Minibinder mutations against transketolase

The target was transketolase from Gammaproteobacteria, possibly a single domain of it.

Target sequence: MERTPDQVKEIARGGYVLKDSGGKPDIILIATGSEMEITLQAAEKLAGEGRNVRVVSLPSTDIFDAQDEEYRESVLPSNVAARVRWKQVLPITGTSMLV

Starting minibinder: QSFFDDENGIELALPPFSEEDEEALELLGDKFSDLFAAVANGELSREEAEEEFEEFLDEHFPDYSGEHGRLLEEVFEAFLEALLQ

This is the structural model for those sequences.
Amino acid sequence: MERTPDQVKEIARGGYVLKDSGGKPDIILIATGSEMEITLQAAEKLAGEGRNVRVVSLPSTDIFDAQDEEYRESVLPSNVAARVRWKQVLPITGTSMLV
Amino acid sequence: QSFFDDENGIELALPPFSEEDEEALELLGDKFSDLFAAVANGELSREEAEEEFEEFLDEHFPDYSGEHGRLLEEVFEAFLEALLQ
């Protein structure tokens, strides 16, 4: 509901960090749209159990994949292997899935 | 709700699985999604879905234990609790 001006600009990049932990994440939860509220609640529960959780909003995989490597790594660092992503409904089944 | 049909899925990338374990990760993600949807639709209780997920892991991924198995179960439980709030 409430988005900062910086978050509005980051939506145009197709993906951005919505909520972060104080250190390297143990897991990254990825969602967008109506799934974001449940993802943030799940992140809060995991954080209460002592996990470092990053939440990433990924409204457009196509736009995000077109960003430079530095930006993509800043949002989804390759050194964090544990990720849970809510995949949006696509008209074409079998479109490549990011892992 | 019917938002959790075949076209809506949960994608998992979890240690110790690597890029070469894509079929296993897809199977895990599909099971996660199916059970989550069953709870959302009222077809299973939270407890039934948690038990079924644990049994699925034990049967299909018996070597997936310890820290990483616990993390996956914690994630599933956290999403179910969030769903039912």

All structures and outcomes here were predicted by computation, and none was measured in an assay.

The first candidate changed binder leucine 12 to methionine and phenylalanine 79 to tryptophan. Honestly, the prediction looked like a step backward. Met12 stayed against target Val84. Trp79 hydrogen-bonded to target Thr39 and reached Ile38 and Val84 but left Leu29, while binder Phe36 and Leu83 lost target Ile38. The larger ring may have displaced its neighbors, though its effect was not isolated. The starting design remained the incumbent.

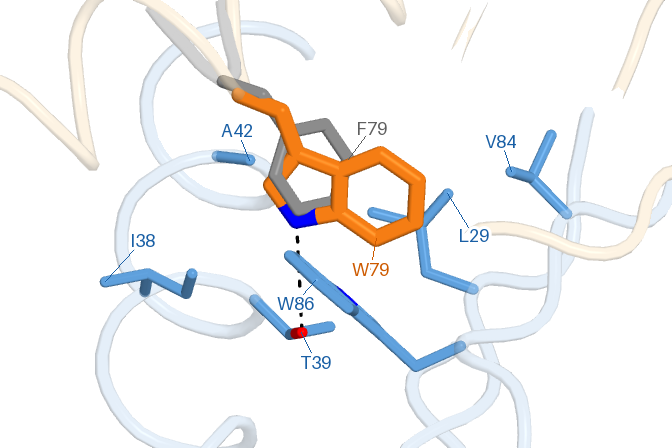
Phenylalanine 79 to tryptophan near target Leu29, Ile38, Thr39 and Trp86, with the old side chain gray, the new one orange and target residues blue. Throughout, dashed lines are the polar contacts of just the one model drawn; the description keeps to bonds found in a majority of the models.

With binder proline 15 changed to isoleucine, predicted binding stayed level. Pro15, in a loop, had rested against target Ala81 and Ala82. Unlike proline, isoleucine has a backbone NH to donate, and Ile15 formed a backbone hydrogen bond with Ala81, but it let go of Ala82. The trade seemed even, and the mutation was not kept.

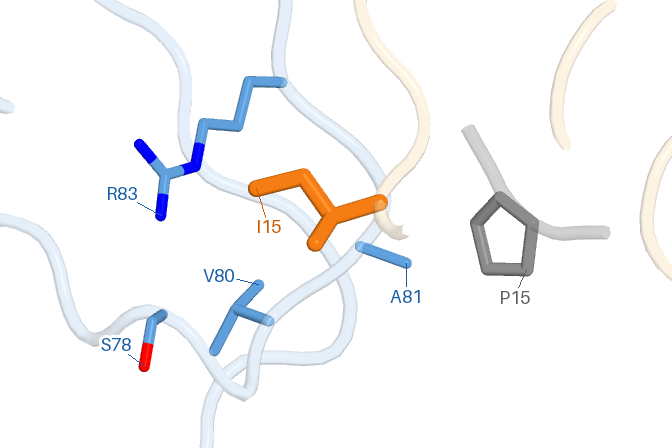
Proline 15 to isoleucine near target Val80, Ala81 and Arg83, with the old binder laid onto the new pose.

Predicted affinity after changing binder leucine 12 to isoleucine turned out about the same. Both isomers lay against target Val84 from the binder's strand, suggesting that either hydrophobic shape served in this pose. The incumbent stood.

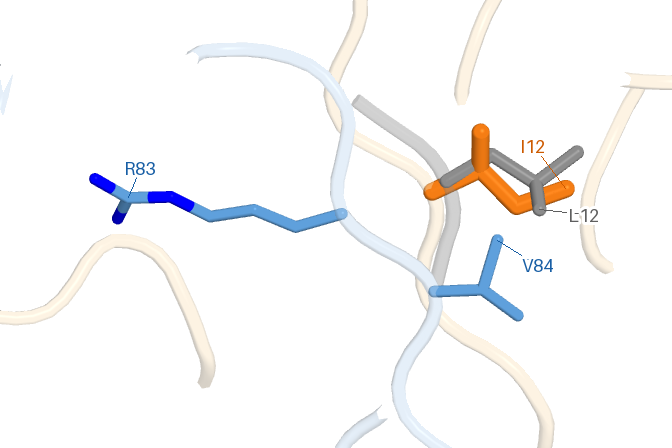
Leucine 12 to isoleucine beside target Arg83 and Val84.

Following the mutation of binder glutamate 11 to valine, the binder was expected to hold the target more tightly. Glu11 had made a salt bridge and a backbone hydrogen bond with target Arg85. The pose shifted, and Val11 instead paired its backbone with target Ile30, its side chain nestling among Ile30, Arg83 and Arg85. Binder Ile10 gained a backbone bond to target Trp86, and binder Gly9 a bond to target Glu35. Valine favors strands and probably helped this one settle between the target's strands, outweighing the lost salt bridge. This candidate became the incumbent.

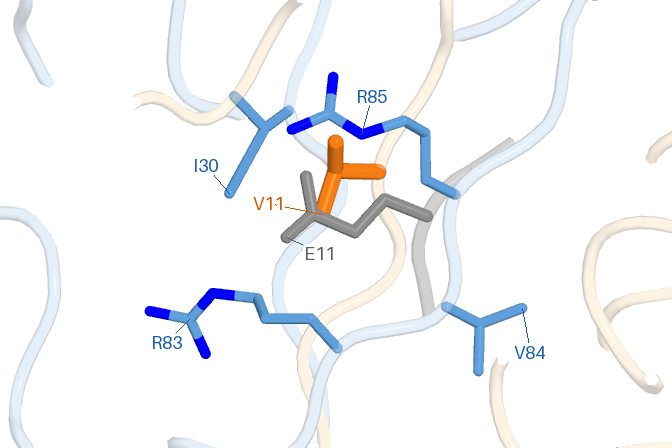
Glutamate 11 to valine near target Ile30, Arg83 and Arg85, with the old binder laid onto the new pose.

With phenylalanine 36 changed to tyrosine and phenylalanine 79 to isoleucine, the binder appeared in the model to bind less tightly. Tyr36, in the first helix, lost the contact with target Trp86. Phe79, in the third helix, had spanned target Leu29, Ile38, Thr39, Ala42 and Trp86, whereas Ile79 reached only Trp86. Either loss of hydrophobic contact could have mattered, and Val11 alone was carried forward.

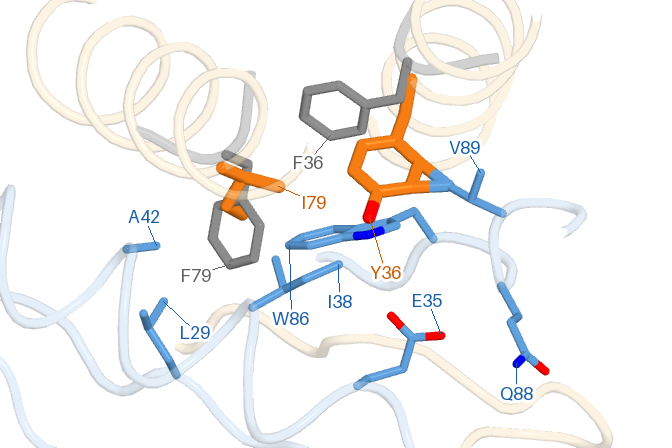
Phenylalanine 79 to isoleucine and phenylalanine 36 to tyrosine, with target Leu29, Ile38, Ala42, Trp86 and Val89.

Carrying alanine 13 to glycine and alanine 78 to proline, the binder was greatly impaired in predicted binding relative to the incumbent. Gly13 kept the backbone bond to target Ile28 but had no side chain to rest on Ile28 and Arg83. Pro78 still met target Ala42, Lys45 and Leu46. Glycine loosens strands and proline strains helices, so either could have been responsible. Both were discarded.

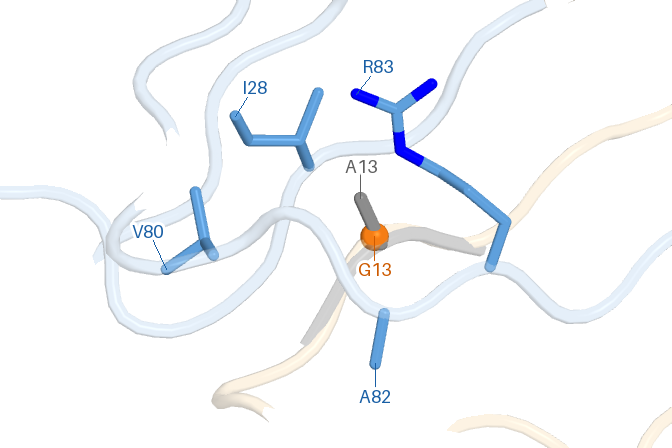
Alanine 13 to glycine near target Ile28, Val80, Ala82 and Arg83.

The next candidate changed binder phenylalanine 3 to tryptophan and phenylalanine 79 to serine. It looked like a large step backward in the prediction. Phe3 had leaned on target Leu58 and Leu76 from a loop, but Trp3 found no lasting partner. Small, polar Ser79 only grazed target Ile38 and Ala42, plausibly leaving a hydrophobic hollow unfilled. The two losses could not be separated, and neither mutation was kept.

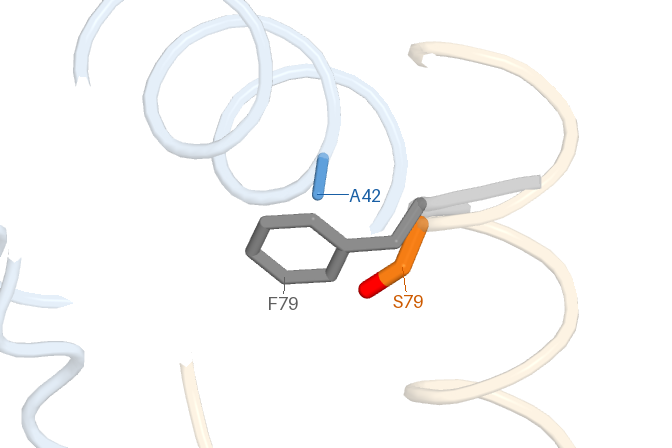
Phenylalanine 79 to serine near target Ala42, with the old binder laid onto the new pose.

Given binder leucine 25 to phenylalanine and glutamine 85 to tyrosine, computed binding dropped. Phe25, in the first helix, pressed against target Ala82, Arg83 and Val84, which leucine had only brushed. Binder residue 85 made no steady contact in either form. The bond from binder Gly9 to target Glu35 disappeared, but the contacts offered no clear explanation. The incumbent stood.

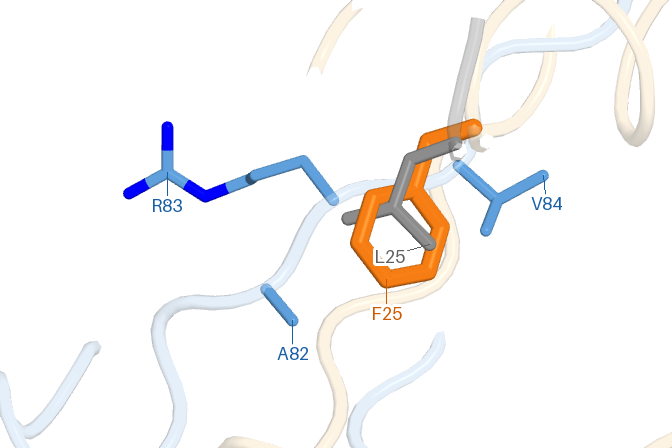
Leucine 25 to phenylalanine beside target Ala82, Arg83 and Val84.

Predicted affinity after changing binder leucine 12 to serine turned out far lower. In the incumbent, Leu12 sat among target Ile27, Leu29, Val84 and Trp86 and made a backbone bond with Val84. Ser12 kept none of this, the pose moved, and binder Ile10 lost its backbone bond to target Trp86. Leucine apparently anchored the strand in a hydrophobic site that serine could not fill, and it was retained.

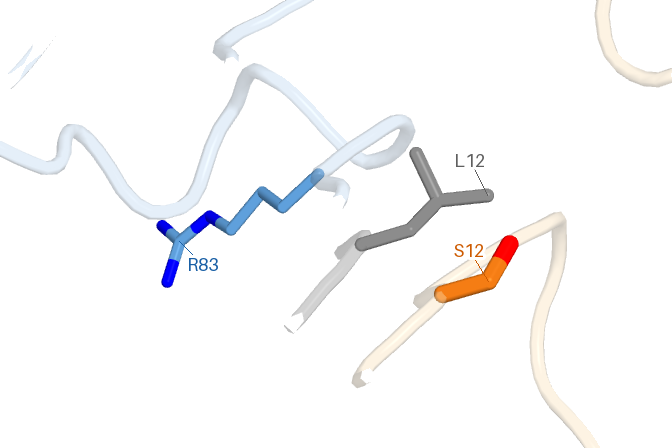
Leucine 12 to serine near target Arg83, with the old binder laid onto the new pose.

Following isoleucine 10 to arginine and phenylalanine 17 to arginine, the binder was expected to hold the target less tightly. Ile10 had touched target Glu35, Trp86 and Gln88, but Arg10 merely skimmed target Arg85, and Arg17 gave up the loop's contact with target Ala82. The pose shifted and binder Val11 came away from target Ile30. Added positive charge may have suited this arginine-bearing surface poorly. Both mutations were dropped.

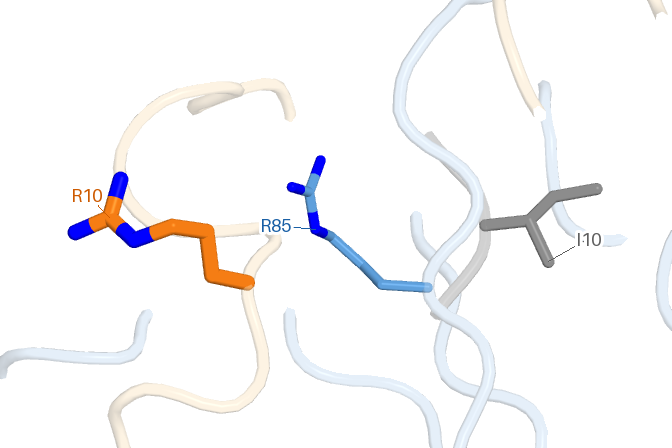
Isoleucine 10 to arginine near target Arg85, with the old binder laid onto the new pose.

With phenylalanine 32 changed to leucine, the binder appeared in the model to bind about as tightly. Both side chains met target Trp86 from the first helix, so an aromatic ring seemed unnecessary there. The incumbent kept Phe32.

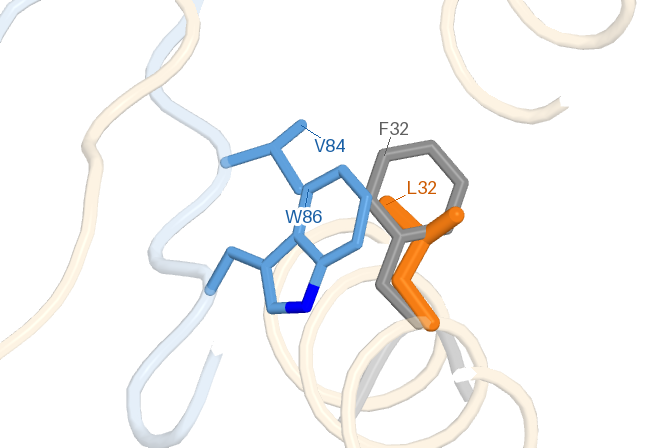
Phenylalanine 32 to leucine beside target Val84 and Trp86.

Carrying alanine 13 to leucine and leucine 83 to methionine, the binder was improved in predicted binding. Leu13 preserved the backbone bond to target Ile28 and the contacts with Ile28 and Arg83, and extended to Ile30 and Val80. Met83 lay against target Val89 as leucine had, and binder Phe79 gained target Gln88. Fuller hydrophobic packing at position 13 was a plausible cause, though neither mutation was tested alone. Both joined Val11 in the new incumbent.

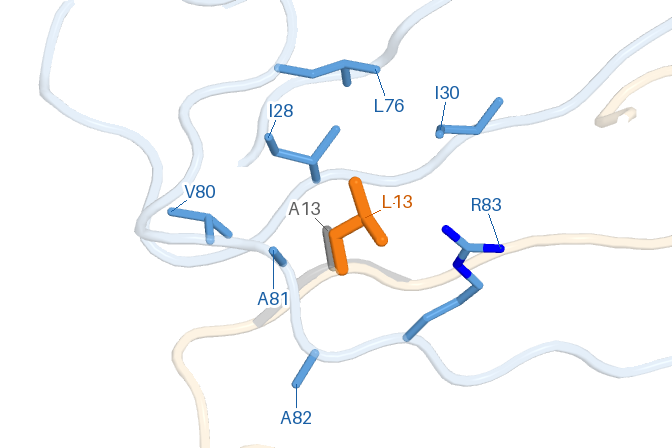
Alanine 13 to leucine among target Ile28, Ile30, Val80 and Arg83.

Another candidate changed binder phenylalanine 3 to tyrosine and leucine 12 to isoleucine. Honestly, its prediction looked like a setback. Tyr3 exchanged a contact with target Arg83 for a backbone hydrogen bond to Arg85. Ile12 touched target Val84 but lost Ile27, while binder Phe79 lost target Ile38 and Gln88. The pairing left the cause open, and the incumbent stood.

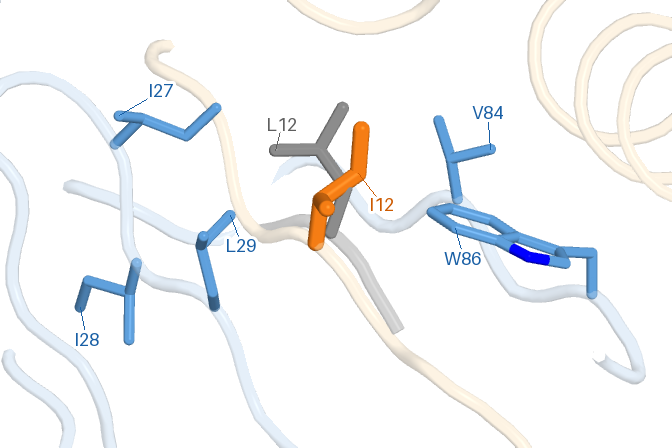
Leucine 12 to isoleucine with target Ile27, Leu29, Val84 and Trp86.

Given binder leucine 12 to isoleucine alone, computed binding fell. Ile12 retained leucine's partners, but binder Ile10, Phe36 and Phe79 all lost target Gln88. Branching next to the backbone may have nudged the strand. The swap had been neutral in the starting pose, where this residue met only target Val84, so the more enclosed site seemed choosier about shape. Leu12 stayed.

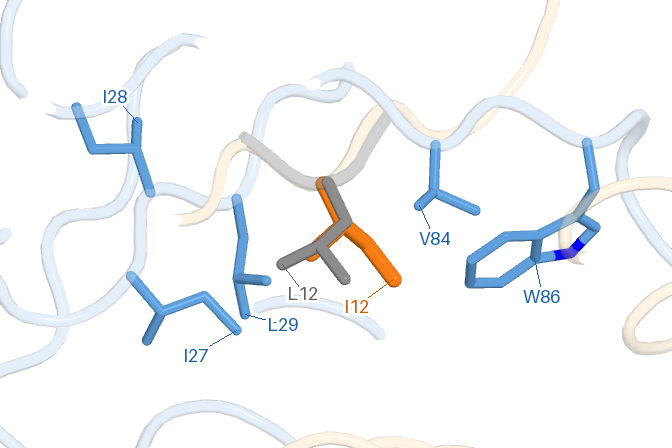
Leucine 12 to isoleucine among target Ile27, Ile28, Leu29, Val84 and Trp86.

Predicted affinity after changing binder histidine 68 to lysine came out essentially unchanged. Neither residue, in the third helix, made lasting contact with the target, which probably explained the indifference. The mutation was not adopted.

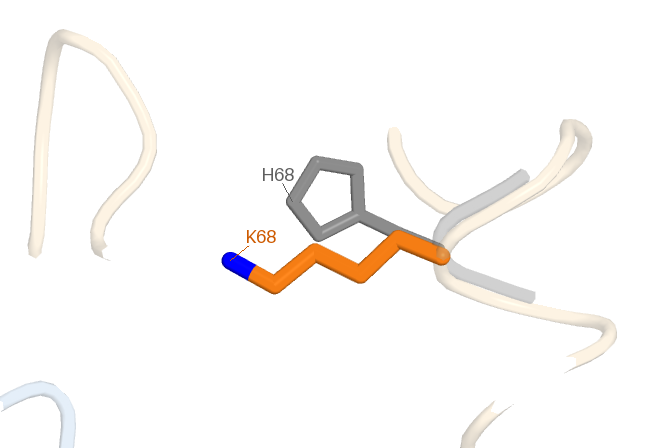
Histidine 68 to lysine, with no target residue close enough to draw.

Following isoleucine 10 to valine, the binder was expected to hold the target about as tightly as the incumbent. Val10 kept the contacts with target Glu35, Trp86 and Gln88 and the backbone bond to Trp86. A smaller branched side chain seemed sufficient but offered no gain, so Ile10 remained.

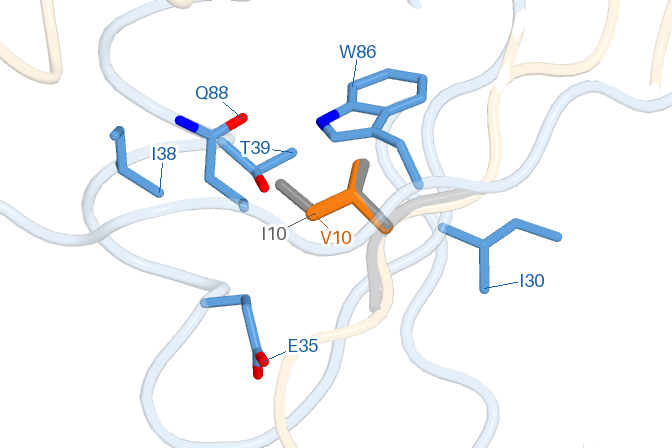
Isoleucine 10 to valine near target Glu35, Trp86 and Gln88.

With glutamate 74 changed to aspartate, the binder appeared in the model to bind less tightly. Both acids, in the third helix, formed a salt bridge with target Arg51 while sitting near the like-charged Glu49. Elsewhere, binder Phe36 and Phe79 lost target Gln88. The shorter side chain may have tugged the helix to keep its bridge, though the local contacts did not show this. Glu74 was retained.

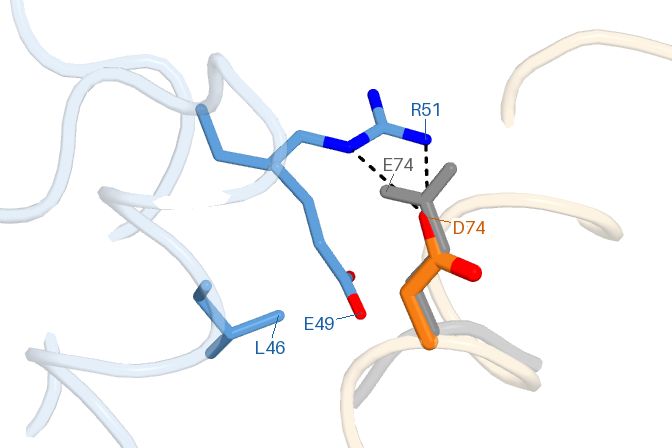
Glutamate 74 to aspartate near target Leu46, Glu49 and Arg51.

Carrying phenylalanine 3 to tyrosine alone, the binder was about unchanged in predicted binding. Tyr3 left target Arg83 and only brushed Pro59, so this loop contact seemed dispensable. That also pointed to Ile12 as the cause of the drop when the two were combined. The incumbent stood.

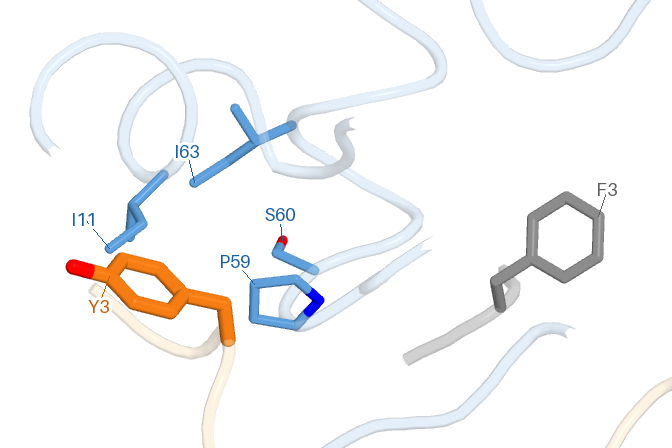
Phenylalanine 3 to tyrosine near target Pro59, Ser60 and Ile63, with the old binder laid onto the new pose.

The best design overall carried Val11, Leu13 and Met83. It was predicted to bind far better than the starting design, with a confidently modelled interface.

Final minibinder: QSFFDDENGIVLLLPPFSEEDEEALELLGDKFSDLFAAVANGELSREEAEEEFEEFLDEHFPDYSGEHGRLLEEVFEAFLEAMLQ

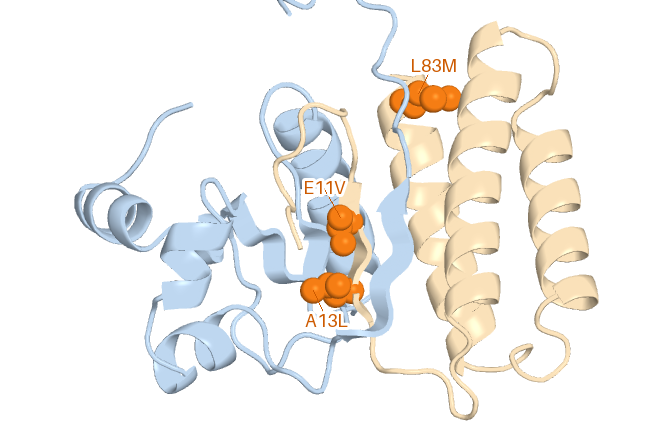
The whole final complex, with the target pale blue, the binder pale orange and side chains differing from the start shown as orange spheres.

The predictions favored a hydrophobic binder strand at positions 10 to 14, hydrogen-bonded to target Ile28 and Ile30 on one side and Ala81, Ala82, Val84 and Trp86 on the other. They preferred isoleucine or valine at binder position 10, valine over glutamate at 11, and leucine at 12. Leucine at 13 was favored together with methionine at 83.

On the binder's helices, the predictions favored keeping Phe79 against target Leu29, Ile38, Ala42 and Trp86, with Phe36 and either phenylalanine or leucine at 32 also covering Trp86. Glutamate was preferred to aspartate at binder position 74, opposite target Arg51.

The clearest things to avoid were serine at binder position 12 and, once the strand was seated, isoleucine there. Replacements for Phe79, arginine at 10, glycine at 13 and proline at 78 also fared poorly in the predictions, but each came with a second mutation, so those warnings were less certain.